How does a small protein hold a surface that is crowded with positive charge yet also exposes a strand edge and a greasy patch? That is the problem posed by this site on the ribonuclease P protein component from Spirochaetaceae, and our candidate is a 94-residue minibinder. Every gain, loss and neutral effect here, like every structure, is estimated by computation rather than measured.

The target reads: MKENLTKNERLGKKSDLNRIFANGNTSKCYGAKILFLKSSLTYSRFAITIVRKFGNAVERNYTKRIFREFFRKQKFSIKESYDIVFVVYPGDFSYQNRLEQFNLLIKRANLVKSH

The starting binder reads: QSMYEIAKNGRKQVAEFDEPDEEAPVQLYAIFNVAVDGEEYTFIIEVPFADAEALEAGTPIDVPYVFEDGEKVIWTLVANENDGIDVTVREDDQ

Co-folded model of the target and the binder:
């Protein structure tokens, strides 16, 4: 079975985003933060936002793509029934730096499945 | 203090929302925090794809919005030269 991301696993409705930004739990690291909130769904959803300052569209699109890929590849290790939003800050961050940001935030949010 | 006055006087920082799905029409949101007197408010507005293209080209866009207290405003977004977005607000008398 492939590690695919479906439409249902992406947060896209304004009302859902409003709820998470208003009520969500927050944790952060250098270069990014996570908002997360328990939902009534049987699966988790995610979204990525990029803070607009210094950078360019090419960098922003790349950053969006790799964060989607990080979630897609790890979604079966992430707890279900959460709405998750990443807020990503621009900066001189490598691919490996961004992966470390993703993993650290998931861990700090206690979103890694237990055995 | 009204939601309009909070939005008018607060410092604003904008984040761009990623498109939710490659297969769907692109729906962009501007997500911005307004900070005033140690309190922070988050606003999320929808930006149609055509307006997002205009914004990236340096054309200001106007977005009608209604606060939860019923006040009607127009947000004006304009890209600045540092890859940021400047946001202003005025009352929508129409």
């Amino acid at each position: 079975m492939k590690e695919n991301l479906t439409k249902n696993e992406r947060l896209g409705k304004k009302s859902d985003l409003n709820r998470i930004f208003a009520n969500g739990n927050t944790s952060k690291c250098y270069g990014a933060k996570i908002l997360f909130l328990k939902s009534s769904l049987t699966y988790s959803r995610f979204a990525i936002t990029i803070v607009r300052k210094f950078g360019n569209a090419v960098e922003r699109n790349y950053t969006k793509r790799i964060f989607r890929e990080f979630f897609r590849k790890q979604k079966f290790s992430i707890k279900e029934s959460y709405d998750i939003v990443f807020v990503v800050y621009p900066g001189d961050f490598s691919y490996q730096n961004r992966l470390e940001q993703f993993n650290l935030l998931i861990k700090r949010a206690n979103l890694v499945k237990s055995h | 203090q009204s939601m309009y006055e909070i939005a008018k006087n607060g410092r604003k920082q904008v984040a761009e929302f990623d498109e939710p799905d490659e297969e769907a029409p692109v729906q962009l949101y501007a997500i911005f925090n307004v900070a005033v007197d140690g309190e922070e408010y988050t606003f999320i507005i929808e930006v149609p794809f055509a307006d997002a293209e205009a914004l990236e080209a340096g054309t200001p866009i106007d977005v009608p919005y209604v606060f939860e207290d019923g006040e009607k405003v127009i947000w004006t977004l304009v890209a600045n030269e540092n890859d940021g977005i400047d946001v202003t607000v005025r009352e929508d008398d129409q």

The binder's first strand pairs with the target's backbone at Ile48, Ile50 and Arg52. Acidic side chains face the target's Arg52, Arg60, Lys64 and Arg68, while the binder's sheet covers target Leu17 and Phe21. Each mutant is compared with the incumbent, the best design so far.

What happens with serine in place of the binder's Pro20? The mutation is predicted to be severely damaging. Proline rests against target Gly12, whereas the mutant has no reliable placement. Serine may loosen a loop that the proline ring holds in shape.

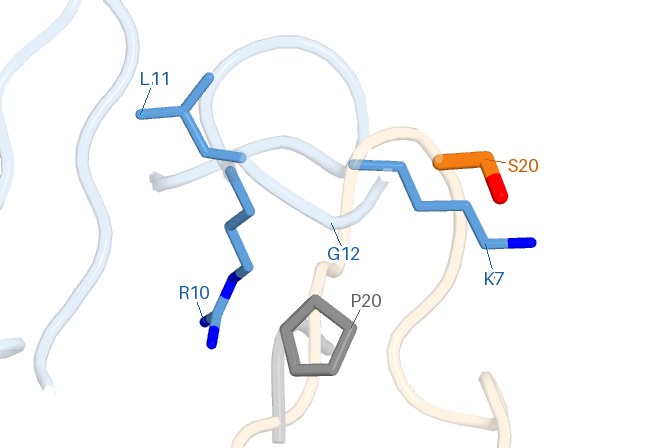
Serine in place of Pro20, with the old side chain gray, the new one orange, and target Lys7, Arg10, Leu11 and Gly12 blue. Here and below, any dashes link polar atoms that lie close in one sampled model; the text goes by what most predictions agree on, which may be fewer bonds.

How about tryptophan in place of Glu56, in the binder's second helix? This is expected to reduce affinity sharply. Glutamate forms salt bridges with target Arg52 and Arg60, which a neutral ring cannot replace, and that may be why no convincing complex emerges.

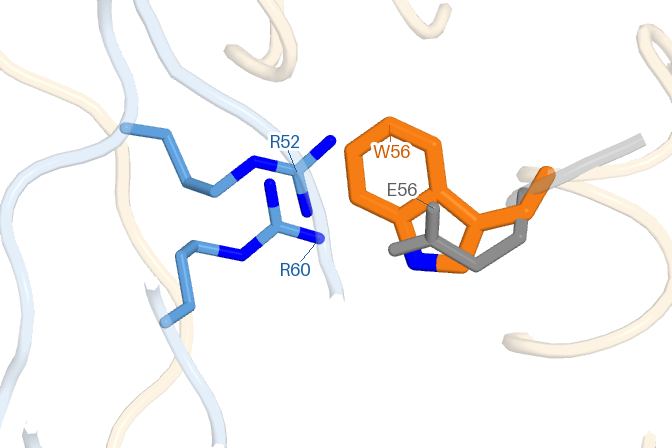
Tryptophan in place of Glu56, with target Arg52 and Arg60.

What does proline in place of Glu91 do to the binder's sixth strand? It is predicted to be strongly advantageous, and this mutant becomes the incumbent. Neither residue steadily touches the target, although a salt bridge appears elsewhere, between binder Glu40 and target Lys33. The benefit is presumably indirect, since local contacts do not explain it.

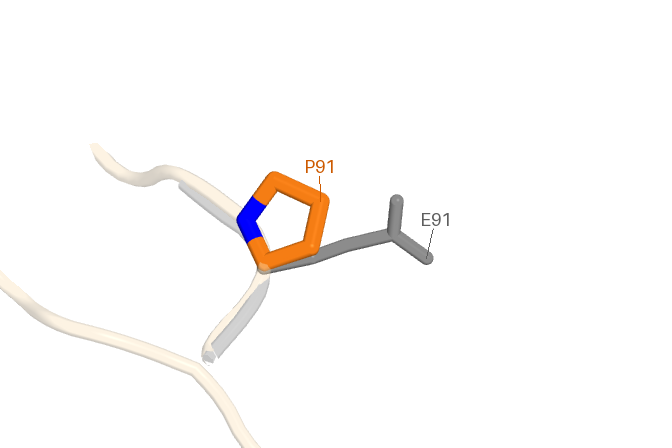
Proline in place of Glu91, with no target residue near enough to show.

With Pro91 carried forward, what of asparagine in place of Ile85 on the same strand? Expected affinity falls steeply. Isoleucine lies against target Arg52, and the mutant cannot be placed with confidence. Arginine has a hydrocarbon stem as well as a charged tip, and a nonpolar neighbor probably suits that stem better than an amide does.

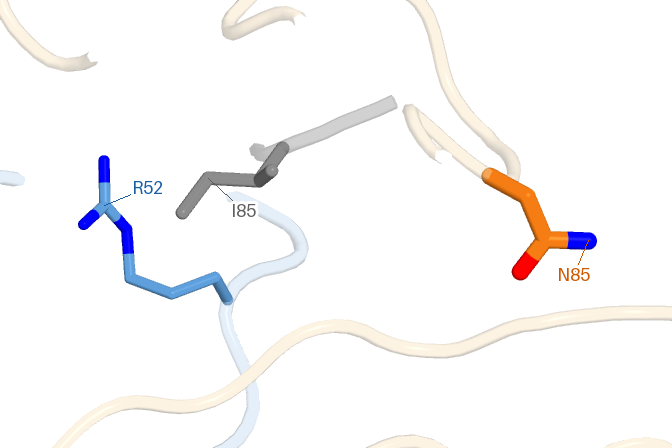
Asparagine in place of Ile85, with target Arg52.

And tryptophan in place of Asn82, in a binder loop? This is predicted to be very damaging. Asparagine only grazes target Lys53, Phe54 and Gly55, yet with tryptophan the binding arrangement becomes uncertain. Perhaps the ring is too bulky, or the loop needs a turn that asparagine adopts more easily.

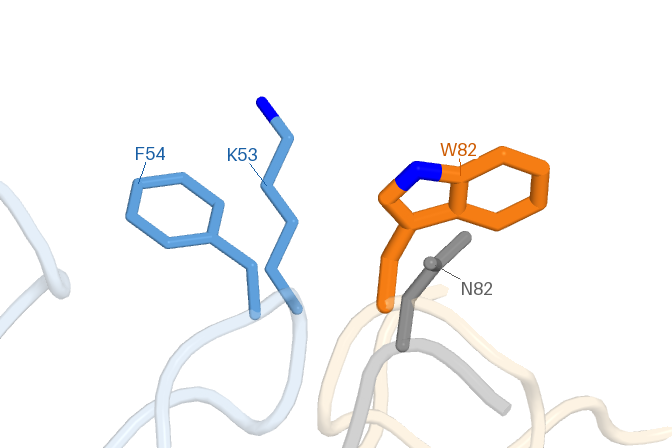
Tryptophan in place of Asn82, with target Lys53 and Phe54.

How does the binder's first strand take tryptophan in place of Glu16? The mutation is expected to reduce affinity greatly. Glu16 pairs its backbone with target Ile50, while its side chain lies against target Arg52, Arg60 and Lys64 and makes salt bridges with them. The mutant finds no dependable position, plausibly because that cluster loses its countercharge.

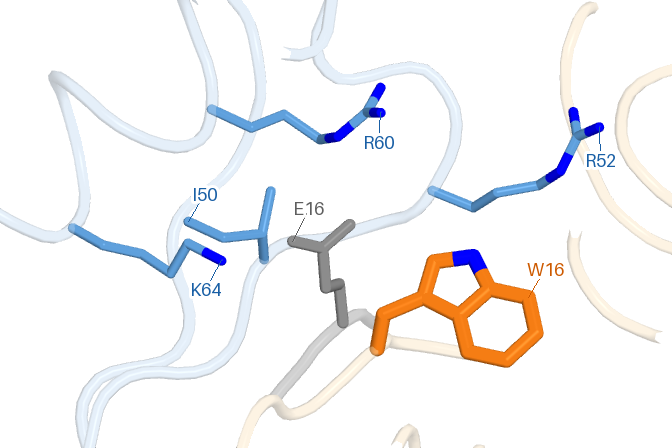
Tryptophan in place of Glu16, with target Ile50, Arg52, Arg60 and Lys64.

Just beyond that strand, what follows from arginine in place of the binder's Asp18? It is predicted to be highly damaging. Aspartate makes salt bridges with target Arg10 and Arg68 and a backbone hydrogen bond with target Ile48. Reversing the charge likely turns attraction into repulsion, and no well-defined complex remains.

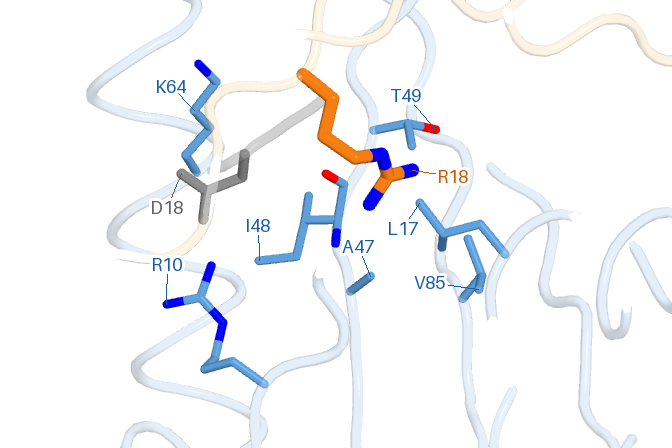
Arginine in place of Asp18, with target residues including Arg10, Ile48 and Lys64.

What would you expect from aspartate in place of Phe32, on the binder's second strand? The predicted damage is large. Phe32 has no steady target contact in the incumbent, so lost contacts do not explain the mutant's uncertain placement. Aspartate is a poor strand former and may unsettle the sheet.

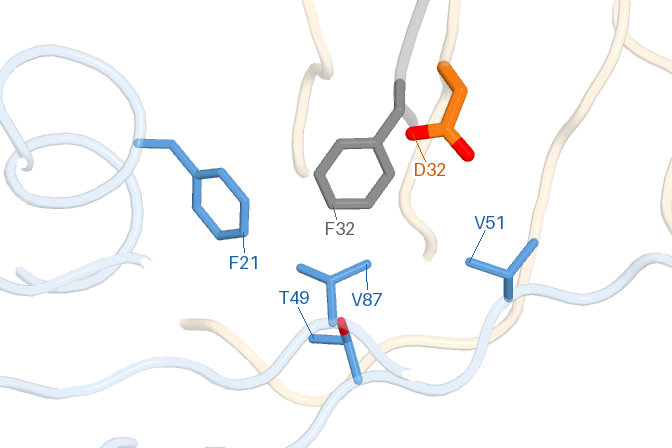
Aspartate in place of Phe32, with target Phe21, Thr49, Val51 and Val87.

Back on the binder's first strand, how does valine in place of Gln13 fare? It is expected to reduce affinity substantially. Glutamine leans on target Val51, and the mutant yields no trustworthy arrangement. Valine generally suits strands and nonpolar neighbors, so its shorter reach or branched shape may be the trouble.

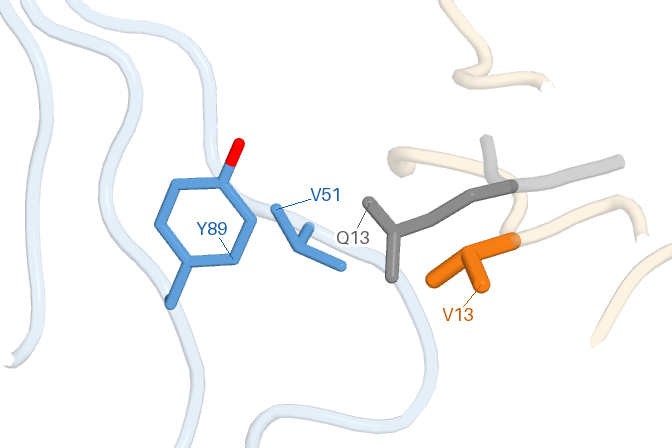
Valine in place of Gln13, with target Val51 and Tyr89.

What about tyrosine in place of the binder's Asp18? This is predicted to be severely damaging. The binder docks differently, with tyrosine against target Phe21, Thr49 and Val87, and the position gives up its bonds to target Arg10, Arg68 and Ile48. Together with the arginine mutant, this suggests that a small acid here helps set the binder's orientation.

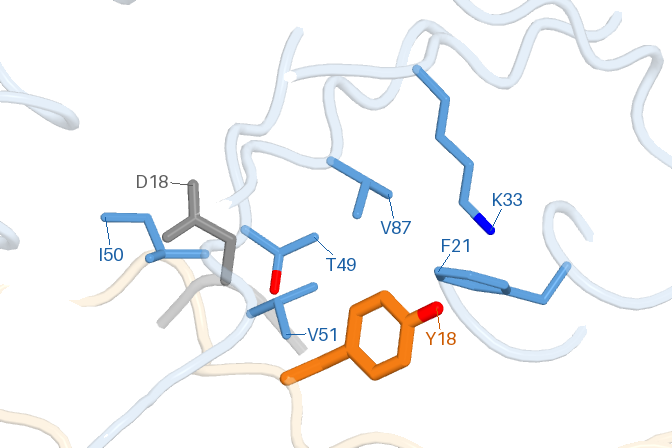
Tyrosine in place of Asp18, with target residues including Phe21, Thr49 and Val87.

What comes of glutamine in place of the binder's Glu56? It is expected to reduce affinity sharply. In this incumbent the glutamate forms a salt bridge with target Arg52, and the mutant has no secure placement. Glutamine keeps nearly the same shape, so lost charge is the simplest explanation for both this result and the tryptophan one.

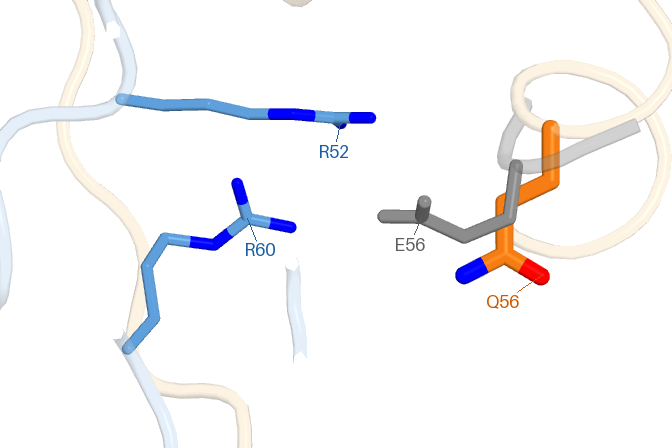
Glutamine in place of Glu56, with target Arg52 and Arg60.

On the binder's third strand, what is the effect of isoleucine in place of Thr42? It is predicted to be very damaging. Both side chains touch target Phe21. Elsewhere, binder Phe17 gains contact with target Thr49, and binder Tyr29 with target Gly12 and the Lys14 backbone. However, binder Asp18 loses its salt bridge and hydrogen bond to target Arg10, and binder Asp21 leaves target Lys7. Those losses may outweigh the gains.

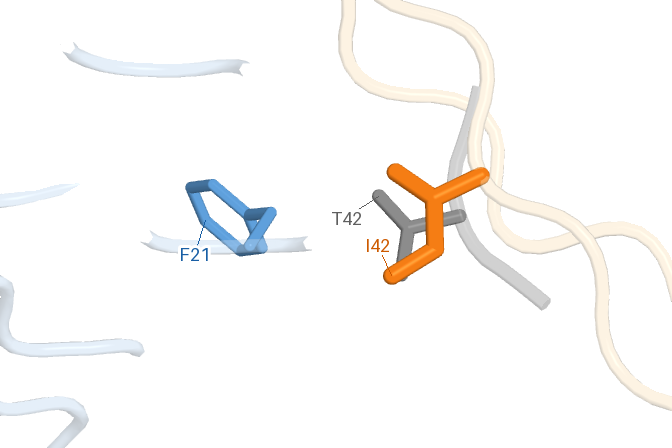
Isoleucine in place of Thr42, with target Phe21.

Where does lysine in place of the binder's Glu16 lead? Expected affinity drops heavily, and no credible docking survives. The glutamate's salt bridges to target Arg52, Arg60 and Lys64 are impossible for lysine, which those residues would probably repel.

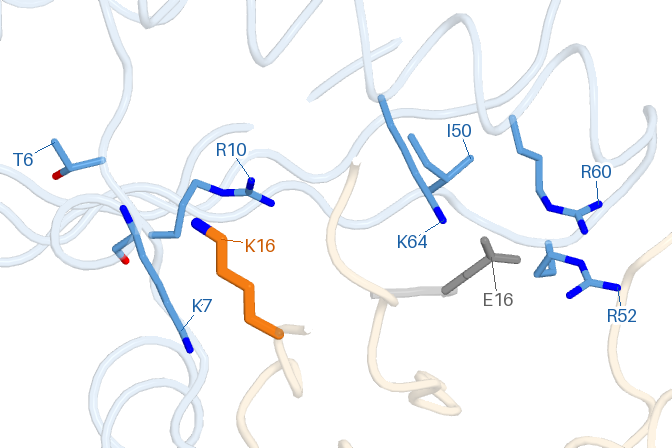
Lysine in place of Glu16, with target residues including Arg52, Arg60 and Lys64.

And methionine in place of that same Glu16? This too is predicted to be highly damaging, with the complex left unresolved. Methionine is flexible and could lie along the basic side chains, but cannot balance their charge. With aromatic, positive and nonpolar replacements all faring badly, the acid itself appears to matter.

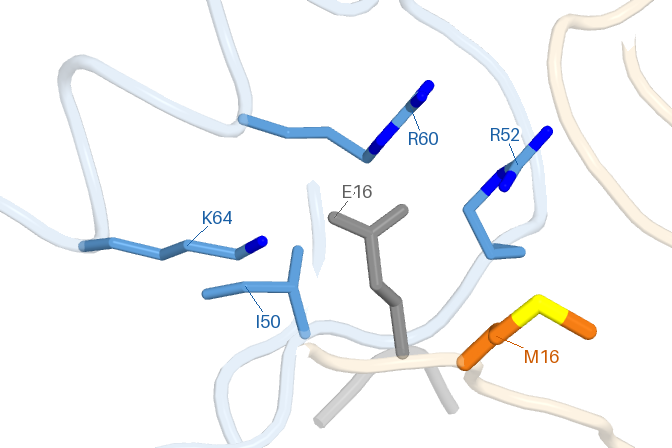
Methionine in place of Glu16, with target Ile50, Arg52, Arg60 and Lys64.

How does arginine in place of Glu46 play out on the binder's third strand? It is expected to reduce affinity greatly. Glutamate sits against target Lys14, whereas the mutant's position is in doubt. Even without a salt bridge to lose, putting a positive charge beside a lysine is likely costly.

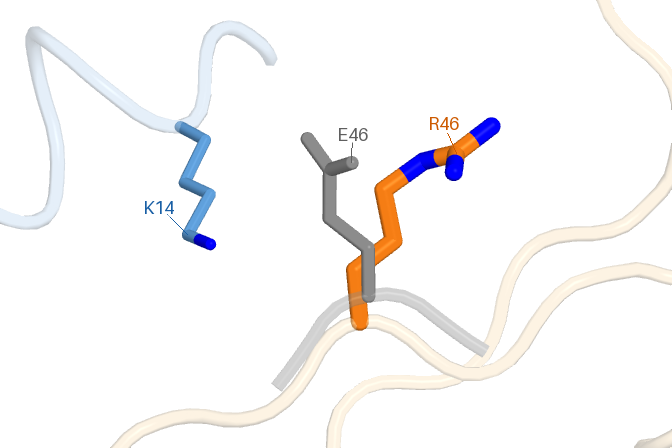
Arginine in place of Glu46, with target Lys14.

What do you make of glutamate in place of Val34, on the binder's second strand? It is expected to enhance affinity greatly, and the mutant, still carrying Pro91, becomes the incumbent. Neither valine nor glutamate makes a lasting target contact. Elsewhere, binder Ala15 gains packing and binder Glu16 a backbone hydrogen bond with target Thr49, and binder Phe17 reaches target Phe21 while leaving Gly12. Target Arg10 loses its contact with binder Pro20 and its hydrogen bond to binder Asp18's backbone. Better seating of the first strand, or extra negative charge near a basic target, may account for the gain.

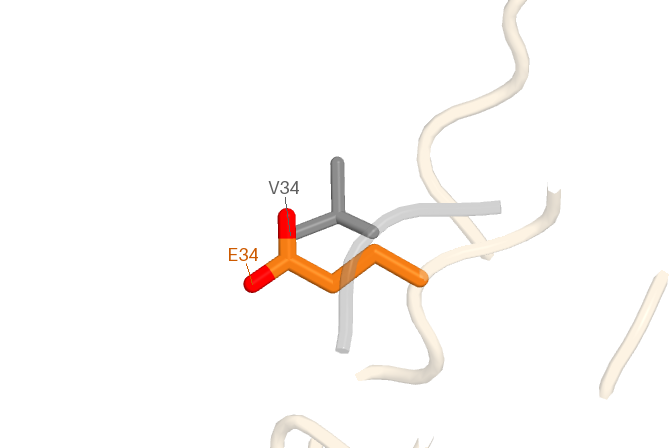
Glutamate in place of Val34, with no target residue close enough to appear.

What about leucine in place of Phe67, on the binder's fourth strand? It is predicted to be tolerated, with essentially no change, so the incumbent keeps phenylalanine. Neither residue steadily engages the target, and one hydrophobic side chain presumably serves the fold about as well as the other.

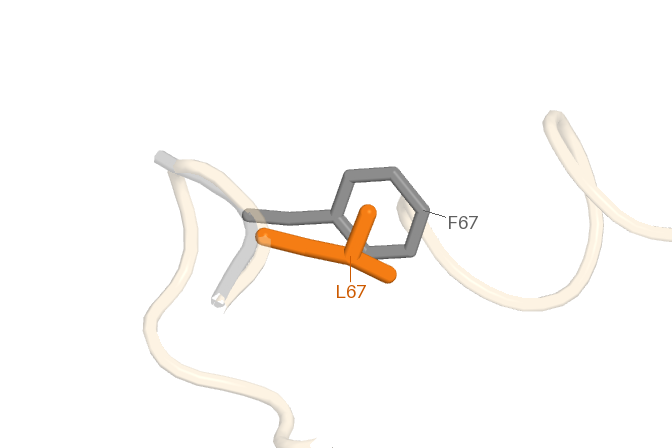
Leucine in place of Phe67, with no target residue within drawing range.

The best design overall therefore carries proline in place of Glu91 and glutamate in place of Val34. It is predicted to bind far better than the start, with a confidently modelled interface.

Its sequence is: QSMYEIAKNGRKQVAEFDEPDEEAPVQLYAIFNEAVDGEEYTFIIEVPFADAEALEAGTPIDVPYVFEDGEKVIWTLVANENDGIDVTVRPDDQ

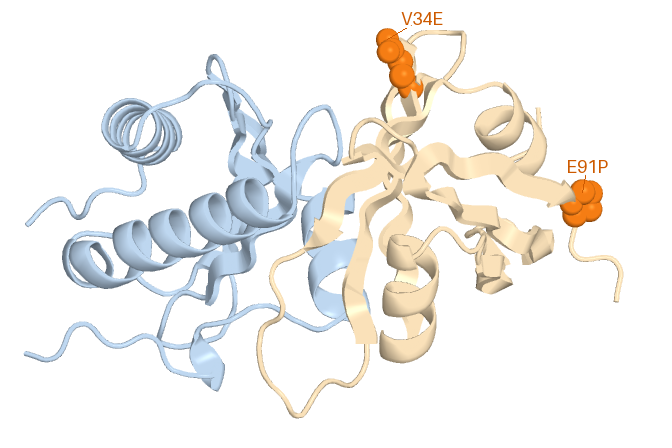
The final complex, with the target pale blue, the binder pale orange, and the changed side chains, Glu34 and Pro91, as orange spheres.

So what does this target want? The predictions favor a binder that pairs its backbone, through Val14, Glu16 and Asp18, with target Arg52, Ile50 and Ile48, and surrounds that seam with acids. Binder Glu16 meets target Arg52, Arg60 and Lys64, binder Asp18 meets target Arg10 and Arg68, and binder Glu56 and Asp83 converge on target Arg52, against which the binder's nonpolar Ile85 also rests. Hydrophobic binder residues Phe17 and Ile44 cover target Leu17 and Phe21, and in the final design binder Phe32 reaches target Phe21 and Val87. The roles of binder Val14, Phe17, Ile44 and Asp83 rest on modelled contacts alone.

The predictions also favor keeping the binder's Gln13, Pro20, Thr42, Glu46 and Asn82, and including Glu34 and Pro91, which lack steady target contacts. They argue against neutralizing or reversing the acids that face the target, making the binder's Phe32 or Ile85 polar, and assuming that a larger or greasier side chain will grip better.